Client: This cupin from Fusobacterium offers a chemically mixed site, with exposed hydrophobic side chains among charged groups and glycine-rich loops. How does a nanobody cover the greasy parts while satisfying the polar ones?

The target sequence is: MVKNAEDLIEISRENAFGGLGSLYIVDYLSEKECKGKLNFLRRLRLEPGSSLGEHSHTSNFEIYFILKGEGLLIDDGIEKKVGVGDMIYTADGASHSLINQGVEDLEFLAFIIPE

The starting nanobody is: QVQLQESGGGLVQAGGSLRLSCTYSGQTDRIVAMGWFRQAPGKERETVATIRMGSGVTQYADAVKGRFTISRDNAKDTVYLEMNSLKPEDTAVYYCASFDQIDGDDFEINWGQGTQVTVSS

Predicted structure:
Amino acid sequence: MVKNAEDLIEISRENAFGGLGSLYIVDYLSEKECKGKLNFLRRLRLEPGSSLGEHSHTSNFEIYFILKGEGLLIDDGIEKKVGVGDMIYTADGASHSLINQGVEDLEFLAFIIPE
Amino acid sequence: QVQLQESGGGLVQAGGSLRLSCTYSGQTDRIVAMGWFRQAPGKERETVATIRMGSGVTQYADAVKGRFTISRDNAKDTVYLEMNSLKPEDTAVYYCASFDQIDGDDFEINWGQGTQVTVSS
Repeated sequence: MVKNAEDLIEISRENAFGGLGSLYIVDYLSEKECKGKLNFLRRLRLEPGSSLGEHSHTSNFEIYFILKGEGLLIDDGIEKKVGVGDMIYTADGASHSLINQGVEDLEFLAFIIPE
Repeated sequence: QVQLQESGGGLVQAGGSLRLSCTYSGQTDRIVAMGWFRQAPGKERETVATIRMGSGVTQYADAVKGRFTISRDNAKDTVYLEMNSLKPEDTAVYYCASFDQIDGDDFEINWGQGTQVTVSS
């Protein structure tokens, strides 16, 4: 099965986890396709100045993989710059937030595995 | 579910002050942040200020920096917006919001009913 990029639907949601601006979301998999093994597989996009607010992962783990742009990650309270090709792993009660301080869109894959 | 109750709006002259209050109740353990938003007639709803429930870190829209202060009282489950040096352009309906984290790394925004703030020149 192939899902072509031109057929994907992008939606937006405002102020994710109390962050700034909009989070643009492409869901790659239906709930049925996730088969209870993932909560989701998504491509996420933050415009310049937008952010995902701080939140934690206690009963799952989340992976971000940066596809485009640069961001400021708050990784369990510690600031870290992230860019294309970087992988972010958050689990075991740790928290994260992600901020686009750049001039281009920040795009990343995100998926969650339940524990 | 989170329930929000705003109060403190009203009519005030330019240069004046108001304090808005928002009491939150229900499933409040999920709240990661609280915020104040406003919507002027014919305009989109916009962020005014937010506060992180854990760290207490605040953020403000540029238009209100130095004039407005968001704060909370954990003992009363209440968030405040102290508004000073009010201007006619601050006239809007002000909404309290909670930002909740829910299962599967999803989130929900809960909105209050709104309270009118009118600043006369």

Consultant: We can compare each trial with the baseline, the best design so far. All structures and outcomes come from computational prediction rather than laboratory measurement. Numbering runs sequentially along each chain, without an antibody scheme.

Client: What about F to A at position 99? This CDR3 ring rests on target N15, F17 and G18.

Consultant: The modelled interface deteriorates sharply. No reliable pose emerges, suggesting that a methyl group cannot replace the ring against this loop.

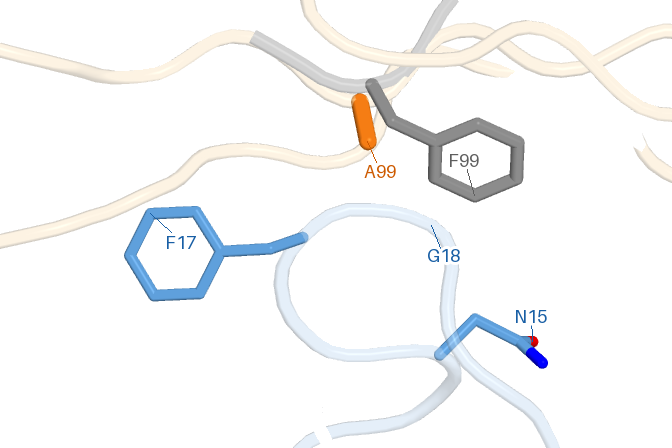
F to A at position 99 near target N15, F17 and G18, with old side chains gray, new ones orange and target residues blue. Here and below, any dashes link polar atoms that lie close in one sampled model; the description keeps to bonds found in a majority of the models.

Client: And V to K at position 32, in CDR1, where valine contacts target F17?

Consultant: That is expected to hurt badly. The pose shifts, and lysine only grazes target E54 and S56. A long, charged chain probably makes poor cover for F17.

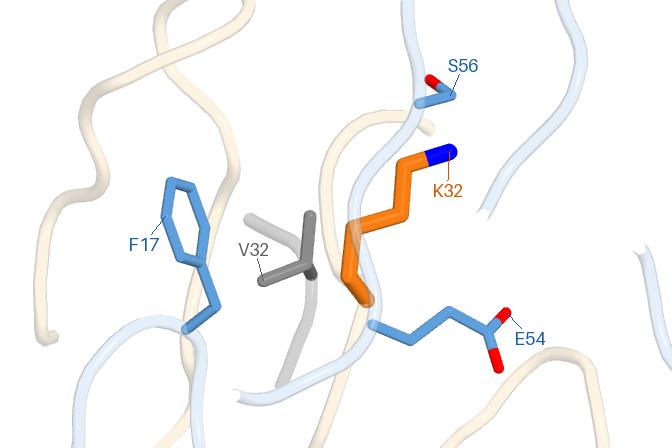
V to K at position 32, with target F17, E54 and S56.

Client: Next is I to L at position 109, which just brushes target E14 and N15.

Consultant: It is a poorer predicted binder. Leucine keeps no consistent target contact, but losing so little hardly explains the decline.

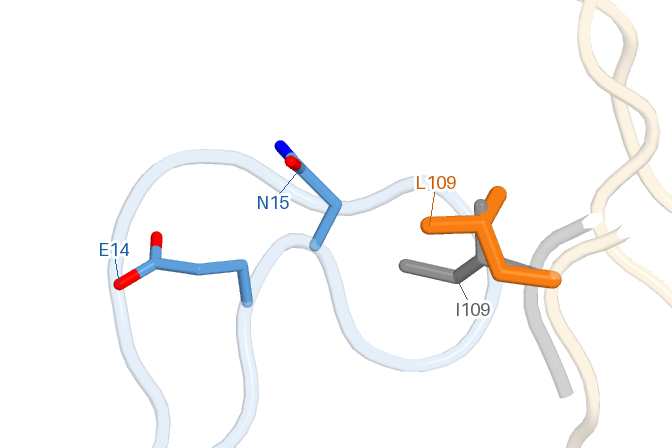
I to L at position 109, with target E14 and N15.

Client: Suppose we combine V to I at position 32 with F to L at position 99, both neighbours of target F17?

Consultant: The pair is predicted to be very damaging. The model finds no dependable pose, so staying hydrophobic seems insufficient, though either mutation could be responsible.

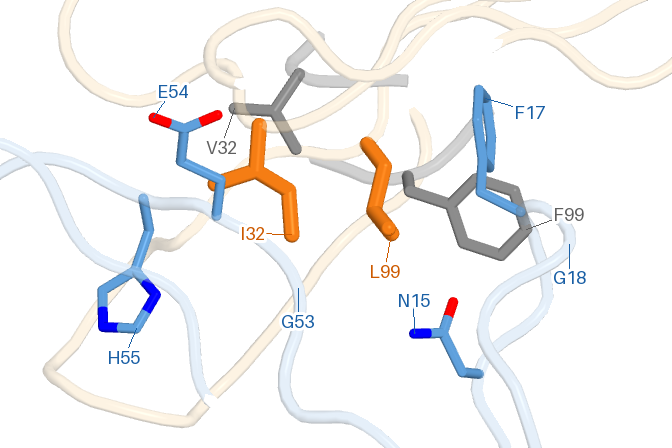
V to I at position 32 and F to L at position 99, with target N15, F17 and G18.

Client: What of V to F at position 57, a CDR2 residue without lasting target contact?

Consultant: The modelled interface improves greatly, and this becomes the baseline. The ring settles on target L72, I74 and I99, probably burying an unused hydrophobic patch. The pose shifts too, and binder R52 gives up its hydrogen bonds to the target backbone.

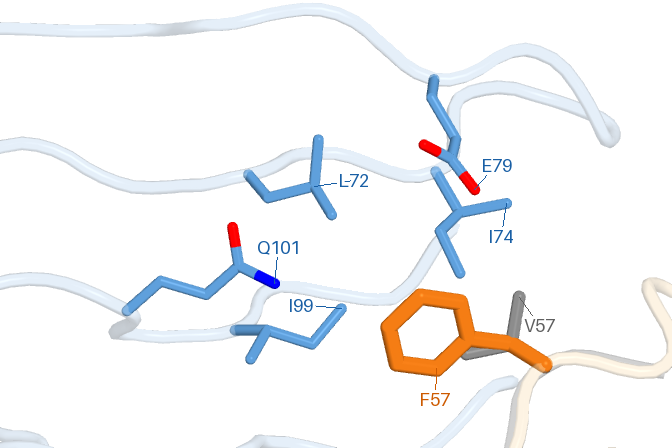
V to F at position 57, with the old binder laid onto the new pose beside target L72, I74 and I99.

Client: Now take S to R at position 55 and G to N at position 104. The serine hydrogen-bonds to target E54 and touches I74; the glycine skims the H55 region.

Consultant: This is a much poorer predicted binder. Asparagine reaches target H57, T58 and N60, but arginine contacts only G77. The lost E54 bonds may matter, although the mutations are not separated.

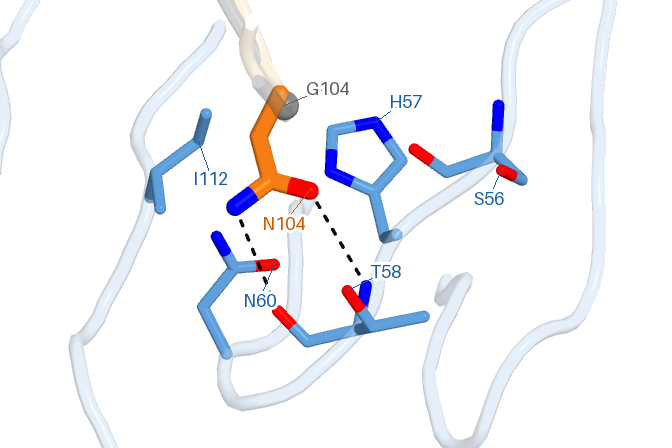
G to N at position 104, with target H57, T58 and N60.

Client: How about Q to I at position 59? Glutamine lies against target L20 and hydrogen-bonds to S51.

Consultant: It is expected to hurt considerably. Isoleucine cannot make that bond and scarcely reaches L20, so both length and a polar tip seem useful.

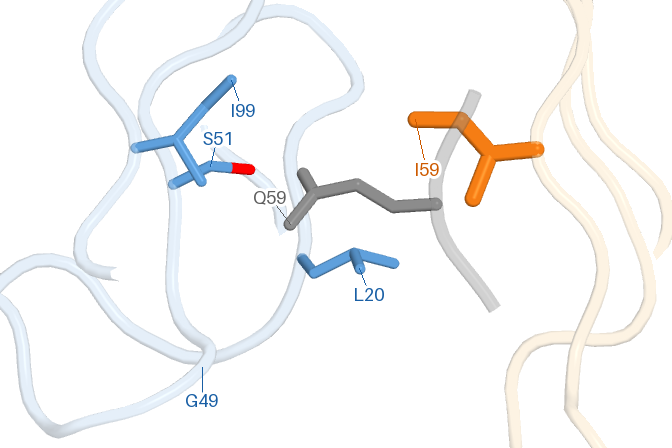
Q to I at position 59, with target L20 and S51.

Client: And F to Q at position 99 with G to S at position 104, replacing the ring on target N15, F17 and G18 and the glycine near H55?

Consultant: The modelled interface deteriorates severely. No trustworthy pose remains, which fits the earlier losses of binder F99, though the serine may contribute.

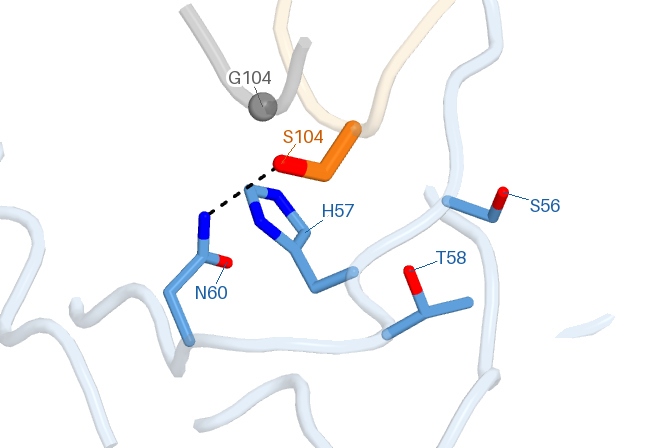
G to S at position 104, with target S56, H57, T58 and N60.

Client: What does S to F at position 55 do, given the serine's bonds to target E54?

Consultant: It is predicted to be highly damaging. The ring meets target E54, D76 and G77, while binder positions 55 and 54 both lose their bonds to E54. This acidic corner apparently prefers a small hydrogen-bond donor.

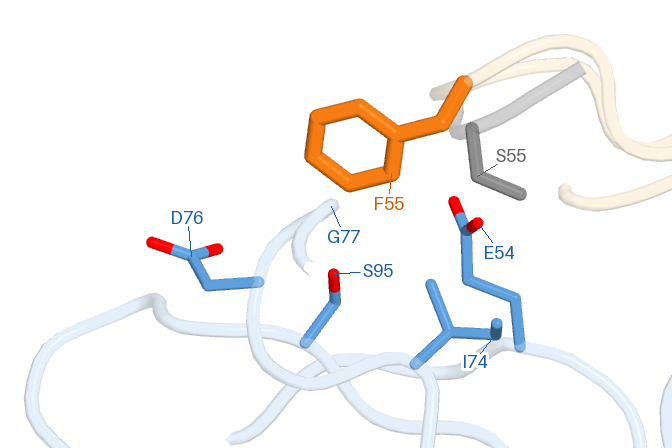
S to F at position 55, with target E54, D76 and G77.

Client: Consider G to T at position 54 with F to I at position 99. The glycine backbone bonds to target E54, and the ring covers the F17 loop.

Consultant: Together they are expected to hurt greatly. Again no credible pose appears. Removing the ring could suffice, so we learn little about threonine.

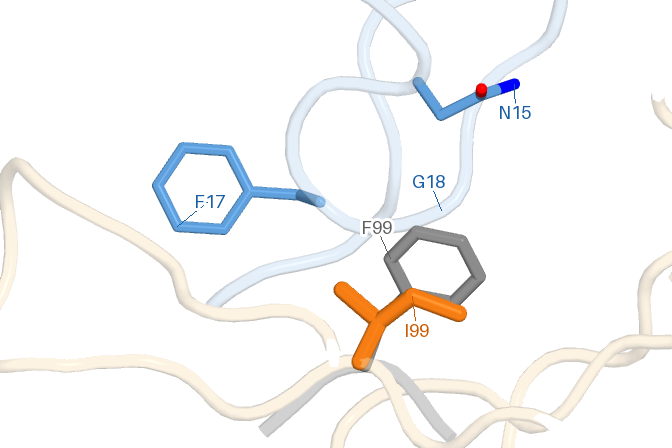
F to I at position 99, with target N15, F17 and G18.

Client: What about R to T at position 52 and F to V at position 107? Arginine bonds to target S51 and S97; phenylalanine contacts R13, A16 and F17.

Consultant: That gives a far poorer predicted binder. Threonine bonds to target E54, valine retains only F17, and binder D106 loses its salt bridge to R13. Both shorter side chains plausibly leave gaps.

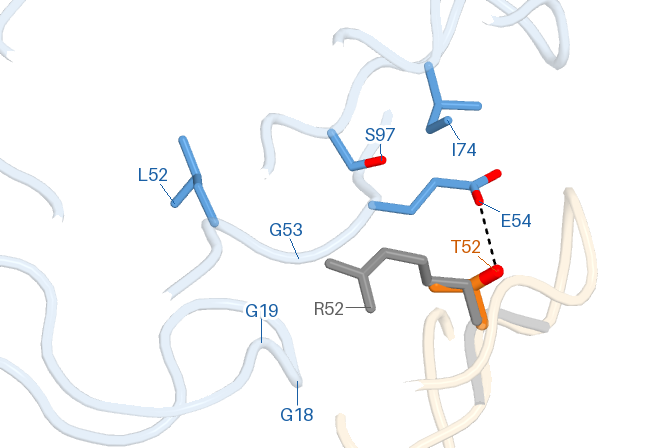
R to T at position 52, with target G53, E54 and S97.

Client: And Q to L at position 101? The binder's glutamine touches target F17 and H55 and bonds to the S56 backbone.

Consultant: The modelled interface deteriorates drastically. No pose is convincing, perhaps because leucine lacks the amide needed for that bond.

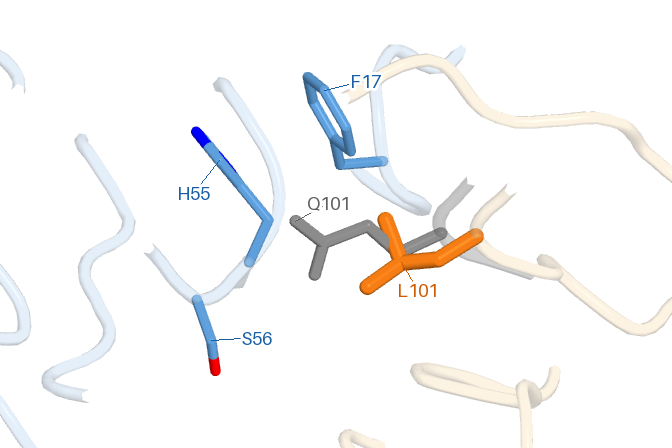
Q to L at position 101, with target F17, H55 and S56.

Client: Take R to F at position 52 with G to R at position 54. The old arginine bonds to target S51 and S97, and the glycine backbone to E54.

Consultant: The pair is predicted to be strongly advantageous and joins binder F57 in the baseline. The new ring lies across target G53, E54, I74 and S97. Binder R54 keeps the backbone bond, touches S95 and forms a salt bridge with D76. Packing and charge pairing may both contribute.

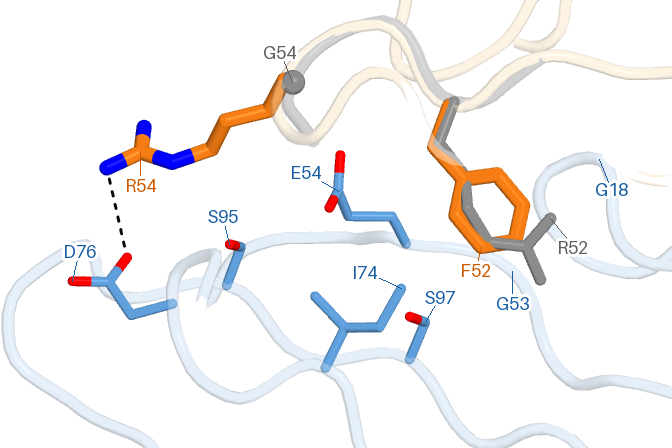
R to F at position 52 and G to R at position 54, with target E54, I74, D76 and S97.

Client: What follows from F to N at position 52 and D to N at position 106, which alter that ring and the salt bridge to target R13?

Consultant: They are expected to hurt. Binder N52 touches only target E54, and N106 barely reaches R13, although binder D105 picks up salt bridges to R13 and R42. Reduced packing is a plausible cause.

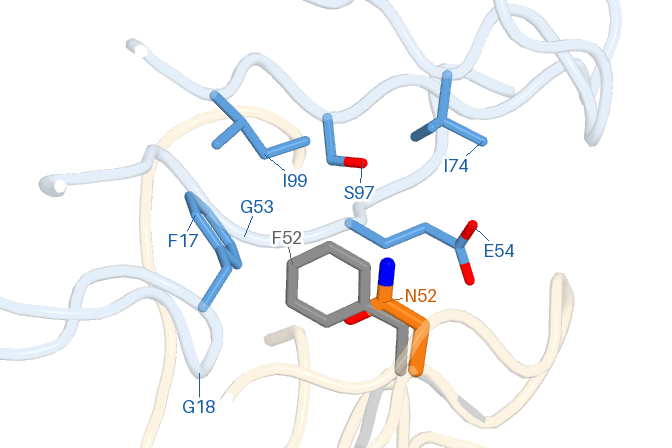
F to N at position 52, with target G53, E54, I74 and S97.

Client: And R to E at position 54 with S to G at position 55? Both bond to target E54, and arginine also pairs with D76.

Consultant: The modelled interface deteriorates. The glutamate bonds to target S95 but sits near acidic E54 and D76, while glycine loses steady contact. Repulsion and missing bonds could each be at fault.

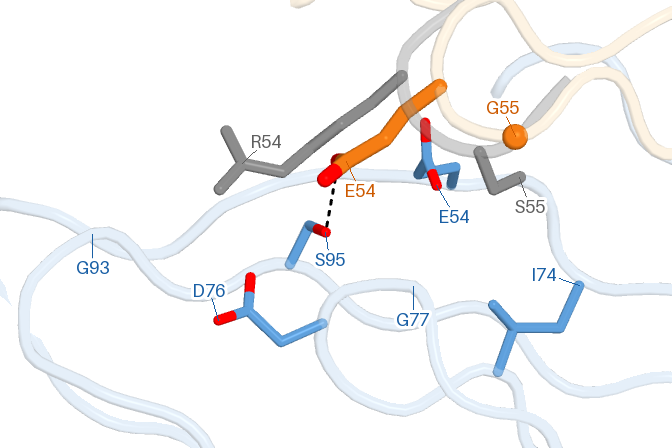
R to E at position 54 and S to G at position 55, with target E54, D76 and S95.

Client: How about F to L at position 52 plus Q to N at position 59? The ring spans target G53, E54, I74 and S97; glutamine meets L20 and S51.

Consultant: This is a markedly poorer predicted binder. Leucine keeps only E54, and asparagine touches L20 without bonding to S51. Both may simply be too short.

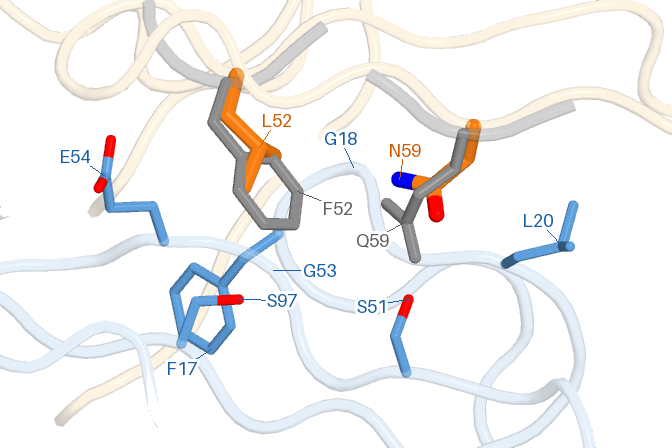
F to L at position 52 and Q to N at position 59, with target L20, S51, E54 and S97.

Client: What about F to Y at position 52, on that same G53, E54, I74 and S97 surface?

Consultant: It is predicted to be tolerated, with little change, so the baseline keeps phenylalanine. Tyrosine preserves the packing and adds a hydrogen bond to target S97, whose benefit may be offset by stripping water from the hydroxyl.

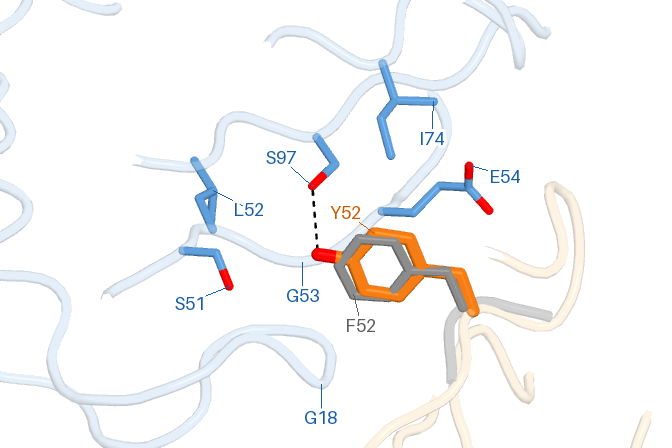
F to Y at position 52, with target G53, E54, I74 and S97.

Client: And F to L at position 52 alone, replacing the ring on those four target residues?

Consultant: It is predicted to be very damaging by itself. Leucine again contacts only target E54. Alongside the tyrosine result, this suggests that a broad, flat ring matters beyond hydrophobicity.

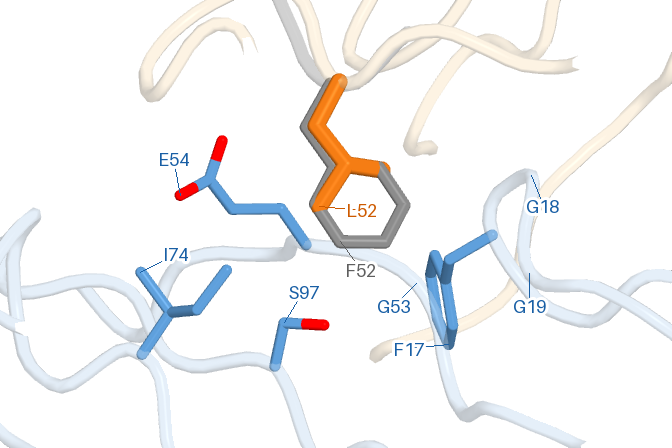
F to L at position 52, with target G53, E54, I74 and S97.

Client: What about D to S at position 106, the salt-bridge partner of target R13?

Consultant: The modelled interface is essentially unchanged, and the baseline keeps aspartate. Serine only grazes target F17, while the backbone of binder D105 bonds to R13. The salt bridge appears dispensable.

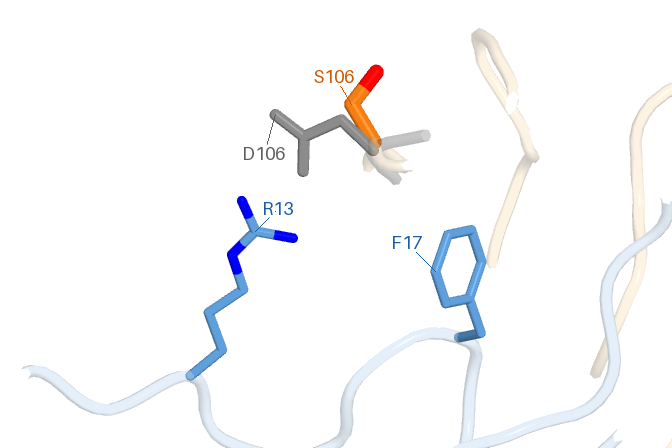
D to S at position 106, with target R13 and F17.

Client: Which design comes out best overall?

Consultant: The one carrying R to F at position 52, G to R at position 54 and V to F at position 57. It is a far better predicted binder than the start, with a confidently modelled interface.

Its sequence is: QVQLQESGGGLVQAGGSLRLSCTYSGQTDRIVAMGWFRQAPGKERETVATIFMRSGFTQYADAVKGRFTISRDNAKDTVYLEMNSLKPEDTAVYYCASFDQIDGDDFEINWGQGTQVTVSS

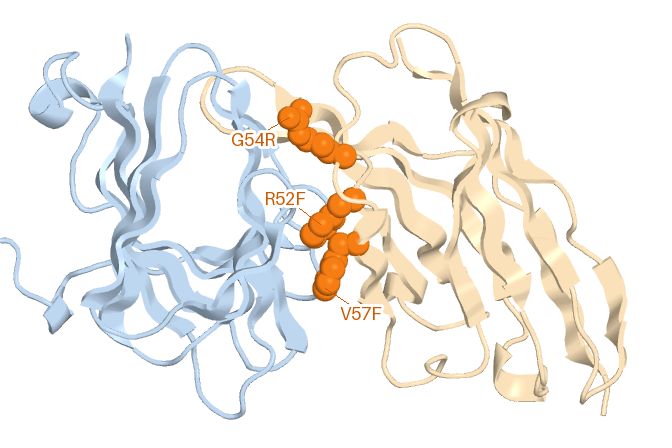
The whole final complex, with the target pale blue, the binder pale orange and side chains that differ from the start as orange spheres.

Client: So what does this target want from a binder?

Consultant: The predictions favor aromatic rings at three binder positions: F99 on the target's N15 to G18 loop, F57 on L72, I74 and I99, and F or Y at 52 across G53, E54, I74 and S97. Binder V32 and F107 add nonpolar cover for target F17.

They also favor well-placed polar groups: binder Q101 for the target's S56 backbone, Q59 for S51, S55 for E54 and probably R54 for D76. Binder position 106 seems more forgiving. They disfavor shrinking the rings at 52 and 99, making either glutamine hydrophobic, lysine at 32, leucine at 109, bulk at 55 and, less certainly, negative charge facing target E54 and D76.